Fitting an antibody to an isochorismatase-like protein

A glutamate on one helix stands out in this site, because both chains of the starting antibody Fv meet around it. The target is an isochorismatase-like domain-containing protein from Mycosphaerellales. Every structure and binding effect described here is computed, not measured.

Target sequence: MSTPQDPTSPFNYPPSQTALLLLDFQTFTINLCASAGEAALAKAATLRQWALSQKILIIHSIIDIDGTVPPQTKGVSRVQNMLAGIKSDPESGREPPSIAAGTDQSKEVVSLKQPGIVSGIKSEECQGLLKDRGIKNLIICGLSTSGAVLRTTVPATDDGYVVSVISDACADRTVELHETLMASVLGSRAHVATLEEFLGEWKKGESGR

Starting design: VH: QVQLQESGAEVMKPGASVKISCKATGYNIFFFYMEWVKQRPGHGLEWIGEILPFFEETYYNEKFKGKATFTADTSSNTAYMQLSSLTSEDSAVYYCARLLGLDDYWGQGTTLTVSS VL: DIELTQSPATLSVTPGDSVSLSCRASQSVSEFLHWYQQKSHESPRLLIKYINKLESGIPSRFSGSGSGTDFTLSINSVETEDFGMYFCQQTYSRPLTFGGGTKLEIK

Predicted structure:
Amino acid sequence: MSTPQDPTSPFNYPPSQTALLLLDFQTFTINLCASAGEAALAKAATLRQWALSQKILIIHSIIDIDGTVPPQTKGVSRVQNMLAGIKSDPESGREPPSIAAGTDQSKEVVSLKQPGIVSGIKSEECQGLLKDRGIKNLIICGLSTSGAVLRTTVPATDDGYVVSVISDACADRTVELHETLMASVLGSRAHVATLEEFLGEWKKGESGR
Amino acid sequence: QVQLQESGAEVMKPGASVKISCKATGYNIFFFYMEWVKQRPGHGLEWIGEILPFFEETYYNEKFKGKATFTADTSSNTAYMQLSSLTSEDSAVYYCARLLGLDDYWGQGTTLTVSS
Amino acid sequence: DIELTQSPATLSVTPGDSVSLSCRASQSVSEFLHWYQQKSHESPRLLIKYINKLESGIPSRFSGSGSGTDFTLSINSVETEDFGMYFCQQTYSRPLTFGGGTKLEIK
């Protein structure tokens, strides 16, 4: 048994202690992020296939369409409108086929989050899964950069996870907001990298894992 | 099968207002940007702006602020563009389109003629 | 506003020729550059999105390349159905903008 040489490096953790979080890649969120959402989806689909090849646990964080919005949530009516829109067009609430979870739940898990809760790691079920699987290293991508990505990354780093954010597999409604958050906010506590940069560094660390 | 059906051609006098409709079938407009595009001979394609019903948000190209007003009625799945204070420079073909997202769709175009 | 400058304005060719159409952006648009075809009295038709991703149903003789500010649409072995207008469009930032177009016409 060994510990990573540099415990701050995501590249020193084995696949068995690593999880990929795919945050809110539902059709409606992709469309709300416009062209950048579609571009991020393509990168996330590639990242998902890579994670499967590495035997890295994949967690699909999905807004629970049937859940109840907490009554104290600022913007509760907007969240209720979101749910109503999805119920009138259920395909809008599903992940596109290119990224949708497969049937083998030992490899991929769908984690439902209560509507109105933005973070992808706050549920007791998700926390329990991460603890039970011994996860210490998180790879995060998703929609939106200012929403689920930011609000998952920050508490994850405070909870002691090593966190990587795959910048081109994230998007926001404007490219300027996305780039500002990546450059000025997320990088202070998380490892921000493009898909190509991350995969290249992961491969370099392969022998030490 | 997604279709965007625009209202029919309009002939208007200067100073009037017109409202062009864009009815969507095959999807719900609530989560999708609806784009509006102007095309005159010799001027190419000009983006007028967009509406996103989910956030009740509109964005206007600065050139069209005060000229164009966007609304949407999610119950009838229809987007609207109103053009005010019409002049001959408003004579054009106007398209509604869904350009941002997974797929690209255009209305058939609405020809507006403004003449005295 | 991001200006897209297309060149040439008109390109006269014989069916079977291979051609390249240029689009230059006034600033980087990253990968958010798309190409449309428009025939007379028709709505624009998306050919290529994100520089080089060919849309479903578009013939493989169409291809796109470039990065940042300089982009190219290529048509290998032009067919008679390809004549018409071609526009580039950026979706990097608002306002969304189109190039002025290139007319592809029979020589």
């Amino acid at each position: 048994m060994s510990t990573p040489q540099d415990p701050t490096s995501p590249f020193n953790y084995p696949p068995s202690q690593t999880a990929l979080l795919l945050l809110d890649f539902q059709t409606f969120t992709i469309n709300l992020c416009a062209s950048a959402g579609e571009a991020a989806l393509a990168k996330a689909a590639t990242l998902r296939q890579w994670a499967l090849s590495q035997k890295i646990l994949i967690i699909h964080s999905i807004i629970d369409i049937d859940g109840t919005v907490p009554p104290q949530t600022k913007g509760v009516s907007r969240v209720q409108n979101m749910l109503a829109g999805i119920k009138s067009d259920p395909e809008s609430g599903r992940e596109p086929p290119s990224i949708a979870a497969g049937t083998d739940q030992s490899k991929e898990v769908v984690s439902l989050k209560q509507p109105g809760i933005v973070s992808g790691i706050k549920s007791e079920e998700c926390q329990g899964l991460l603890k039970d699987r011994g996860i210490k290293n998180l790879i995060i991508c998703g929609l939106s950069t200012s929403g689920a990505v930011l609000r998952t990354t920050v508490p994850a780093t405070d909870d002691g996870y090593v966190v990587s954010v795959i910048s081109d597999a994230c998007a926001d409604r404007t490219v300027e907001l996305h780039e500002t958050l990546m450059a000025s906010v997320l990088g202070s506590r998380a490892h921000v990298a493009t898909l190509e940069e991350f995969l290249g560094e992961w491969k370099k660390g392969e022998s030490g894992r | 099968q997604v279709q965007l059906q625009e209202s029919g051609a309009e002939v208007m006098k200067p100073g009037a207002s017109v409202k062009i409709s864009c009815k969507a079938t095959g999807y719900n407009i609530f989560f999708f940007y609806m784009e509006w595009v102007k095309q005159r001979p010799g001027h190419g394609l000009e983006w007028i702006g967009e509406i996103l019903p989910f956030f009740e948000e509109t964005y206007y190209n600065e050139k069209f602020k005060g000229k164009a007003t966007f609304t949407a009625d999610t119950s009838s799945n229809t987007a609207y563009m109103q053009l005010s204070s019409l002049t001959s420079e408003d004579s054009a073909v106007y398209y509604c389109a869904r350009l941002l997202g997974l797929d690209d769709y255009w209305g058939q175009g609405t020809t507006l003629t403004v003449s005295s | 506003d991001i200006e897209l400058t297309q060149s040439p304005a008109t390109l006269s060719v014989t069916p079977g020729d291979s051609v390249s159409l240029s689009c230059r952006a006034s600033q980087s648009v990253s990968e958010f550059l798309h190409w449309y075809q428009q025939k007379s009295h028709e709505s624009p038709r998306l050919l290529i999105k994100y520089i080089n991703k060919l849309e479903s149903g578009i013939p493989s003789r169409f291809s796109g390349s470039g990065s940042g500010t300089d982009f190219t649409l290529s048509i290998n072995s032009v067919e008679t159905e390809d004549f018409g207008m071609y526009f580039c469009q950026q979706t990097y930032s608002r306002p969304l903008t189109f190039g002025g177009g290139t007319k592809l016409e029979i020589k």

The prefixes H: and L: mark the antibody's heavy and light chains, each numbered sequentially. Unprefixed residues, such as that glutamate, Glu38, belong to the target. Each variant is built on the best design so far and compared with it.

In CDR-H1, H:Phe32 rests against Asn31. Is H:F32H worth synthesizing for tighter binding? Yes, it is predicted to bind better, and it is carried forward. Histidine keeps the contact, while neighboring H:Tyr33 gains packing and a hydrogen bond to the backbone of Leu32. A polar ring probably suits the asparagine's amide better.

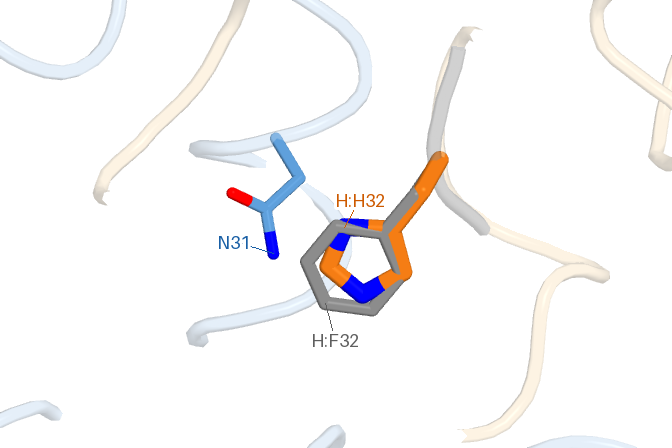
H:F32H beside Asn31, with the old side chain gray, the new one orange and the target blue. The close-ups each come from a single predicted structure, whose polar contacts are dashed; some don't hold up in repeat predictions, and the text doesn't count them.

H:Gly101, in CDR-H3, only grazes Asn31, Ala34, Ser35 and Glu38. If we introduce H:G101A, should we expect improvement? Yes, a gain is predicted, and alanine stays. It packs against Asn31, and the backbone hydrogen bond of H:Leu102 moves from Asn31 to Glu38. The added methyl may fill a gap and steady the loop.

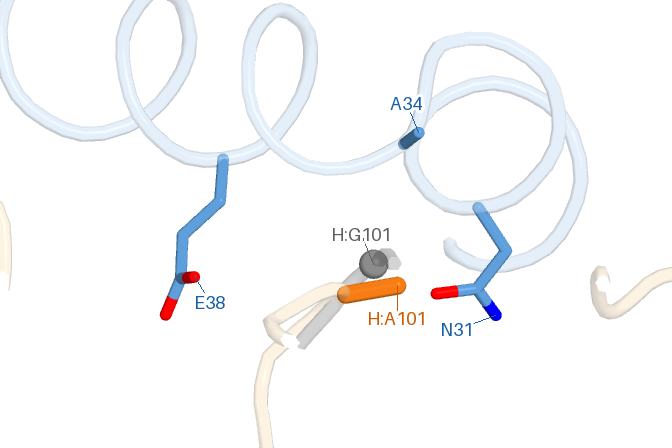
H:G101A with Asn31, Ala34 and Glu38.

L:Phe32 covers Ser35, Ala36 and Ala39; L:Tyr50 hydrogen-bonds to Ser35 and Glu38; L:Tyr92 touches Val175 and bonds to Glu179. Does L:F32Y+L:Y50F+L:Y92L undermine the best design so far? No, it keeps pace in the prediction, but is not adopted. The packing survives, while both tyrosines' hydrogen bonds go, as does one from L:Arg94 to the Arg173 backbone. Those bonds may add little, unless the mutations offset one another.

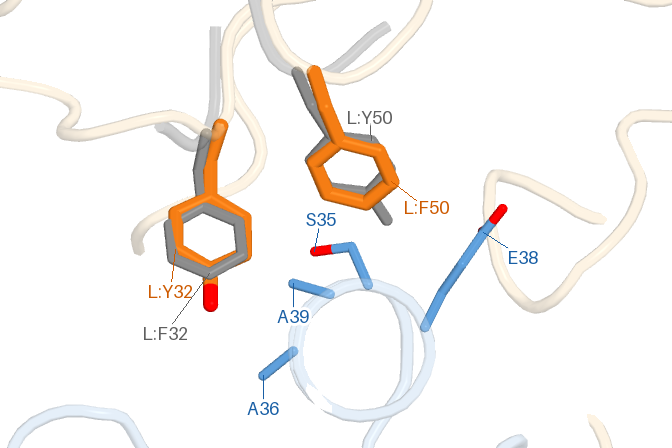
L:Y50F and L:F32Y with Ser35, Ala36, Glu38 and Ala39.

H:Tyr33 lies against Leu32 and Ala34. Up, down or flat: where does H:Y33T take predicted binding? Flat, so tyrosine remains. Threonine makes no lasting target contact, which suggests that the ring contributes less than its position implies.

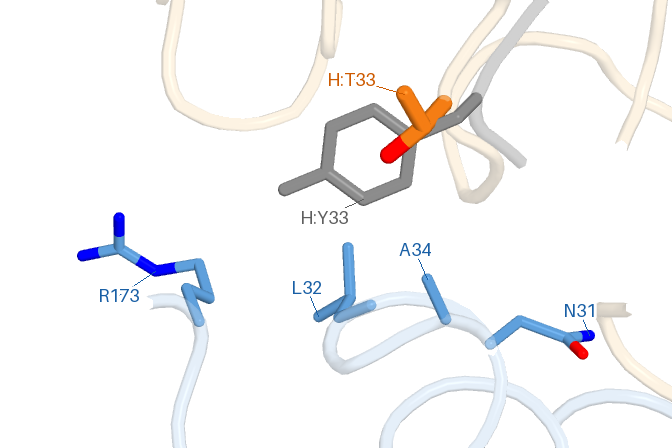
H:Y33T with Asn31, Leu32, Ala34 and Arg173.

H:His32 packs and hydrogen-bonds with Asn31, H:Tyr33 meets Leu32 and Ala34, and L:Tyr92 reaches Val175 and Glu179. Is H:H32N+H:Y33H+L:Y92D worth making? No, predicted binding is far worse. H:Asn32 keeps only the hydrogen bond, H:His33 preserves the packing, and L:Asp92 loses steady contact. Repulsion between aspartate and Glu179 is plausible, but no mutation can be singled out.

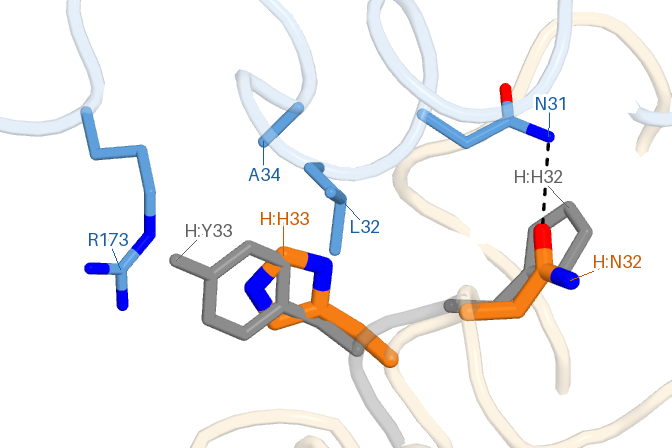
H:Y33H and H:H32N with Asn31, Leu32, Ala34 and Arg173.

H:Phe54, in CDR-H2, sits against Leu32, Arg78 and Met82. Should we expect H:F54W to help? No, expect a decline. Tryptophan adds contact with Asn81 and a hydrogen bond to the Arg78 backbone, but H:Phe55 loses Leu32 and Arg173. The larger ring seems to gain at its neighbor's expense.

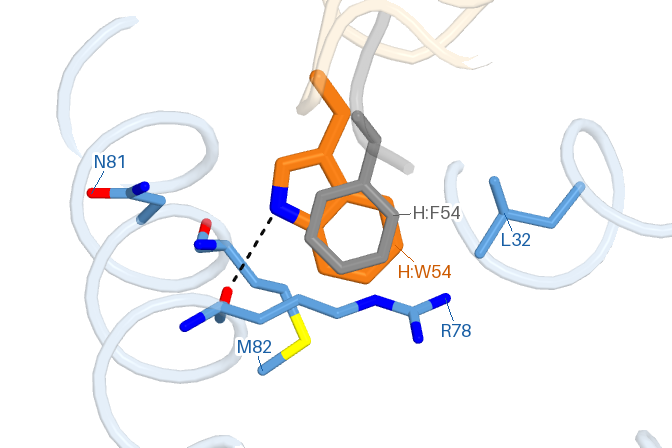
H:F54W with Leu32, Arg78, Asn81 and Met82.

L:Thr91, in CDR-L3, hydrogen-bonds to Ser35. Does L:T91S weaken the design? No, modelled binding holds level, and threonine is retained. Serine keeps the bond and adds one through its own backbone, so threonine's methyl appears dispensable.

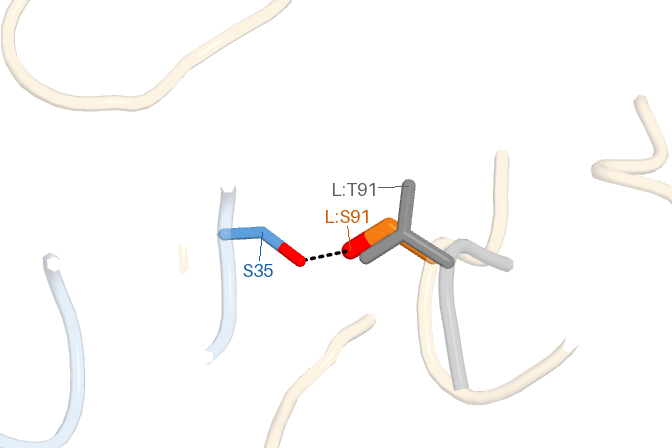
L:T91S beside Ser35.

H:Phe30, in CDR-H1, leans on Gly85. Does H:F30G send predicted binding up, down or nowhere? Down. Glycine has no steady contact, and despite new contacts nearby, H:Phe31 loses Met82 and Ser92 while H:Phe54 loses Leu32. A side chain here probably helps hold these rings in place.

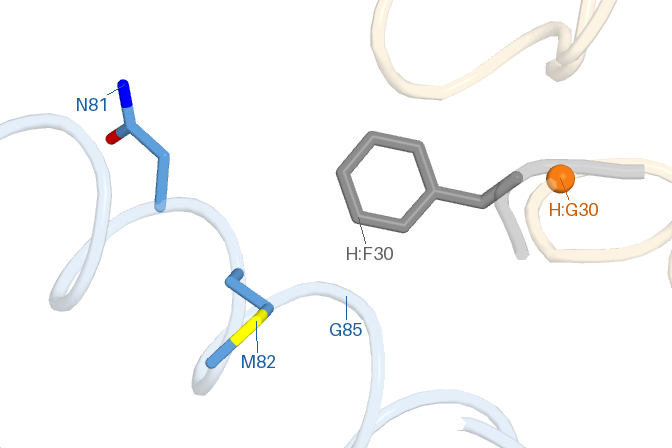
H:F30G with Asn81, Met82 and Gly85.

H:Asn28, also in CDR-H1, bonds to Ser88 and touches Asp89. Is H:N28L worth synthesizing? Probably not; computed binding looks unchanged. Leucine simply rests on Ser88, suggesting that the hydrogen bond is replaceable.

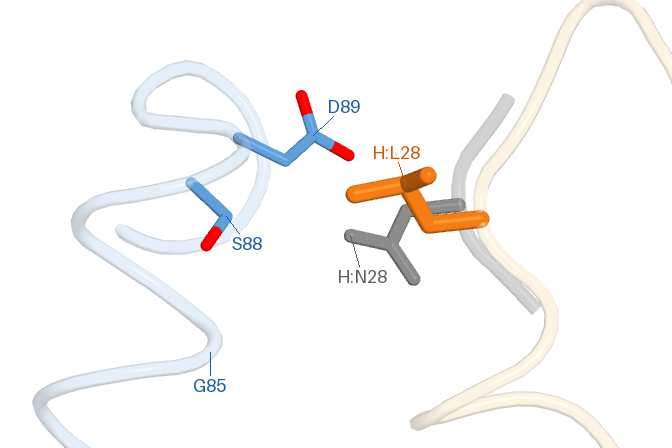
H:N28L with Gly85, Ser88 and Asp89.

H:Asn28 still meets Ser88 and Asp89, H:Phe30 meets Gly85, and H:Leu102 in CDR-H3 packs against Ile30 and Glu38. If we introduce H:N28T+H:F30L+H:L102F, should the binder improve? Yes, improvement is expected, and all three are carried forward. H:Thr28 touches Asp89, H:Leu30 touches Asn81, and H:Phe102 extends to Asn31 and Leu41 while keeping leucine's contacts. Fuller coverage of this partly hydrophobic patch could explain the gain, though the credit belongs to the set.

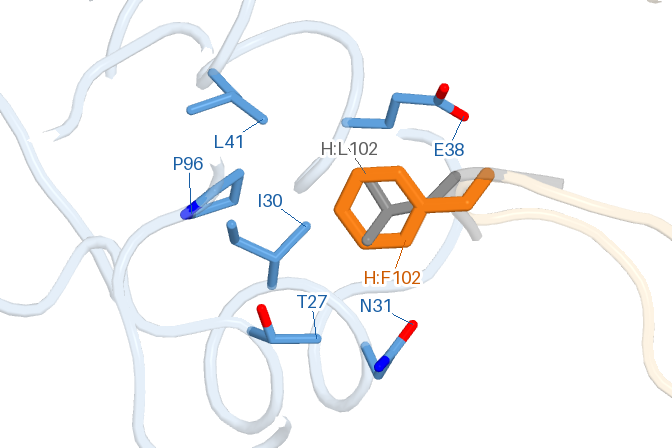
H:L102F with Thr27, Ile30, Asn31, Glu38, Leu41 and Pro96.

H:Phe31, in CDR-H1, nestles among Phe28, Met82, Gly85, Ile86 and Ser92. Does H:F31V undermine the best design so far? Yes, binding is predicted to weaken. Valine reaches only Phe28, and H:Phe54 and H:Phe55 both lose Arg78. It is probably too short for this largely nonpolar pocket.

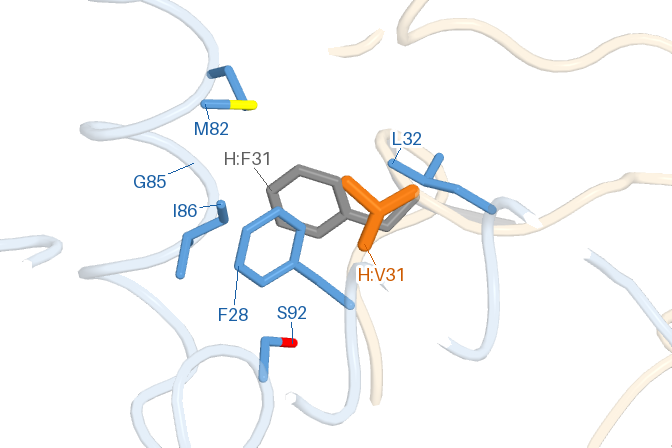
H:F31V with Phe28, Leu32, Met82, Gly85, Ile86 and Ser92.

With H:Phe31 back in that pocket, is predicted binding up, down or flat for H:F31I? Far down. Isoleucine also touches only Phe28, and contacts from H:Tyr33, H:Phe55 and H:Ala101 are lost. Hydrophobicity alone seems insufficient without the ring's reach and flat shape. The contacts do not clearly explain why isoleucine fares worse than valine.

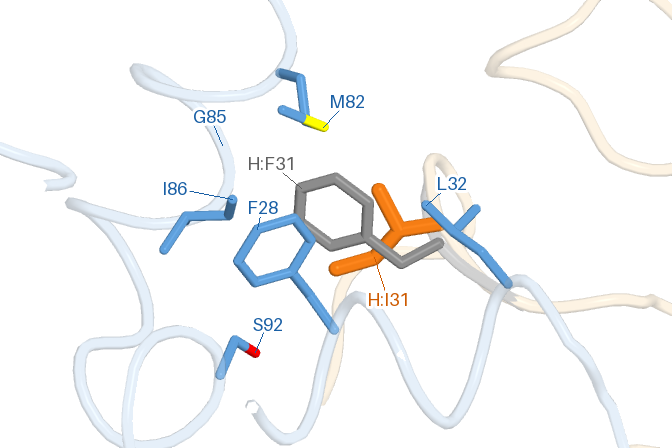
H:F31I with Phe28, Leu32, Met82, Gly85, Ile86 and Ser92.

H:Phe55, in CDR-H2, lies against Leu32, Arg78 and Arg173. Is H:F55Y worth making? Probably not, as predicted binding is about the same. Tyrosine keeps the same partners, and its hydroxyl apparently finds nothing to add.

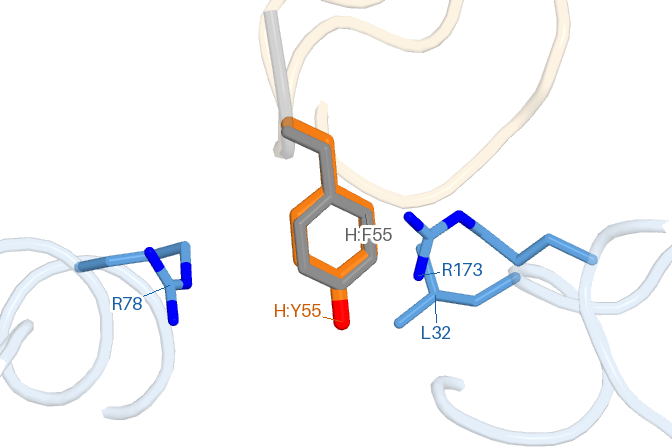
H:F55Y with Leu32, Arg78 and Arg173.

H:Thr28 touches Asp89, H:Tyr33 engages Leu32 and Ala34, and L:Arg94 bonds to the Arg173 backbone. Should we expect a gain from H:T28H+H:Y33N+L:R94Y? No, a decline is predicted. H:His28 and H:Asn33 only skim the target, L:Tyr94 trades the hydrogen bond for packing on Thr174, and H:Leu52, H:Phe55 and H:Ala101 lose contacts. Several small losses may add up, but their shares are unknown.

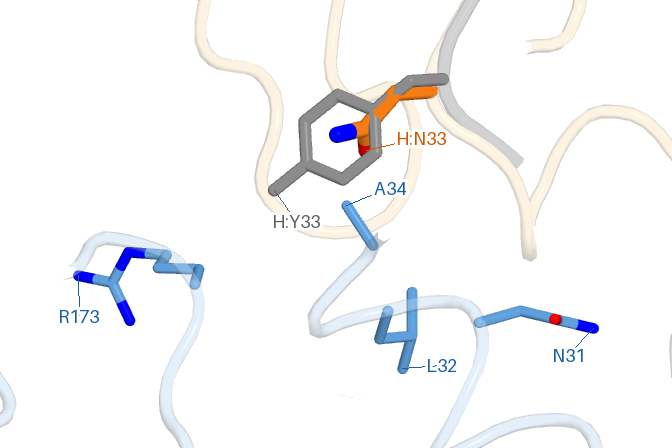
H:Y33N with Asn31, Leu32, Ala34 and Arg173.

The best design overall carries H:N28T+H:F30L+H:F32H+H:G101A+H:L102F. It is predicted to bind far better than the start, with a confidently modelled interface.

Final design: VH: QVQLQESGAEVMKPGASVKISCKATGYTILFHYMEWVKQRPGHGLEWIGEILPFFEETYYNEKFKGKATFTADTSSNTAYMQLSSLTSEDSAVYYCARLLAFDDYWGQGTTLTVSS VL: DIELTQSPATLSVTPGDSVSLSCRASQSVSEFLHWYQQKSHESPRLLIKYINKLESGIPSRFSGSGSGTDFTLSINSVETEDFGMYFCQQTYSRPLTFGGGTKLEIK

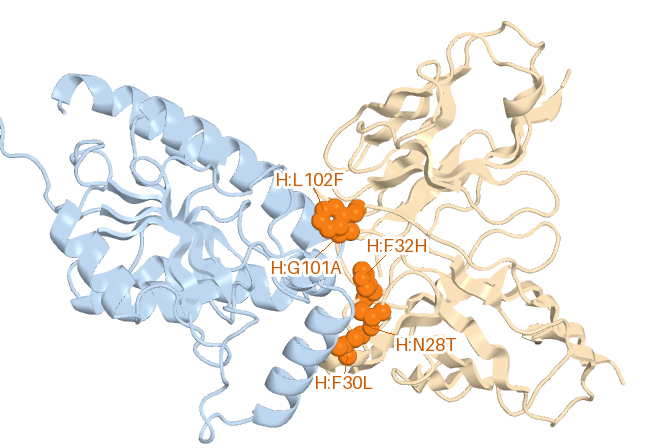
The final complex, with the target pale blue, the binder pale orange and the changed side chains as orange spheres.

For this target, the predictions favor an aromatic core: H:Phe31 in the pocket by Phe28, Met82 and Ile86, H:Phe54 against Leu32, and phenylalanine or tyrosine at H:55. Along the helix bearing Asn31 and Glu38, they favor histidine at H:32, alanine at H:101 and, as part of a combination, phenylalanine at H:102. Salt bridges from L:Lys49 to Glu38 and H:Glu57 to Arg173 persist, though neither is tested. H:28, H:33 and L:91 each tolerate a substitution.

The predictions argue against valine or isoleucine at H:31, glycine at H:30, tryptophan at H:54 and, less certainly, an acidic side chain at L:92 near Glu179.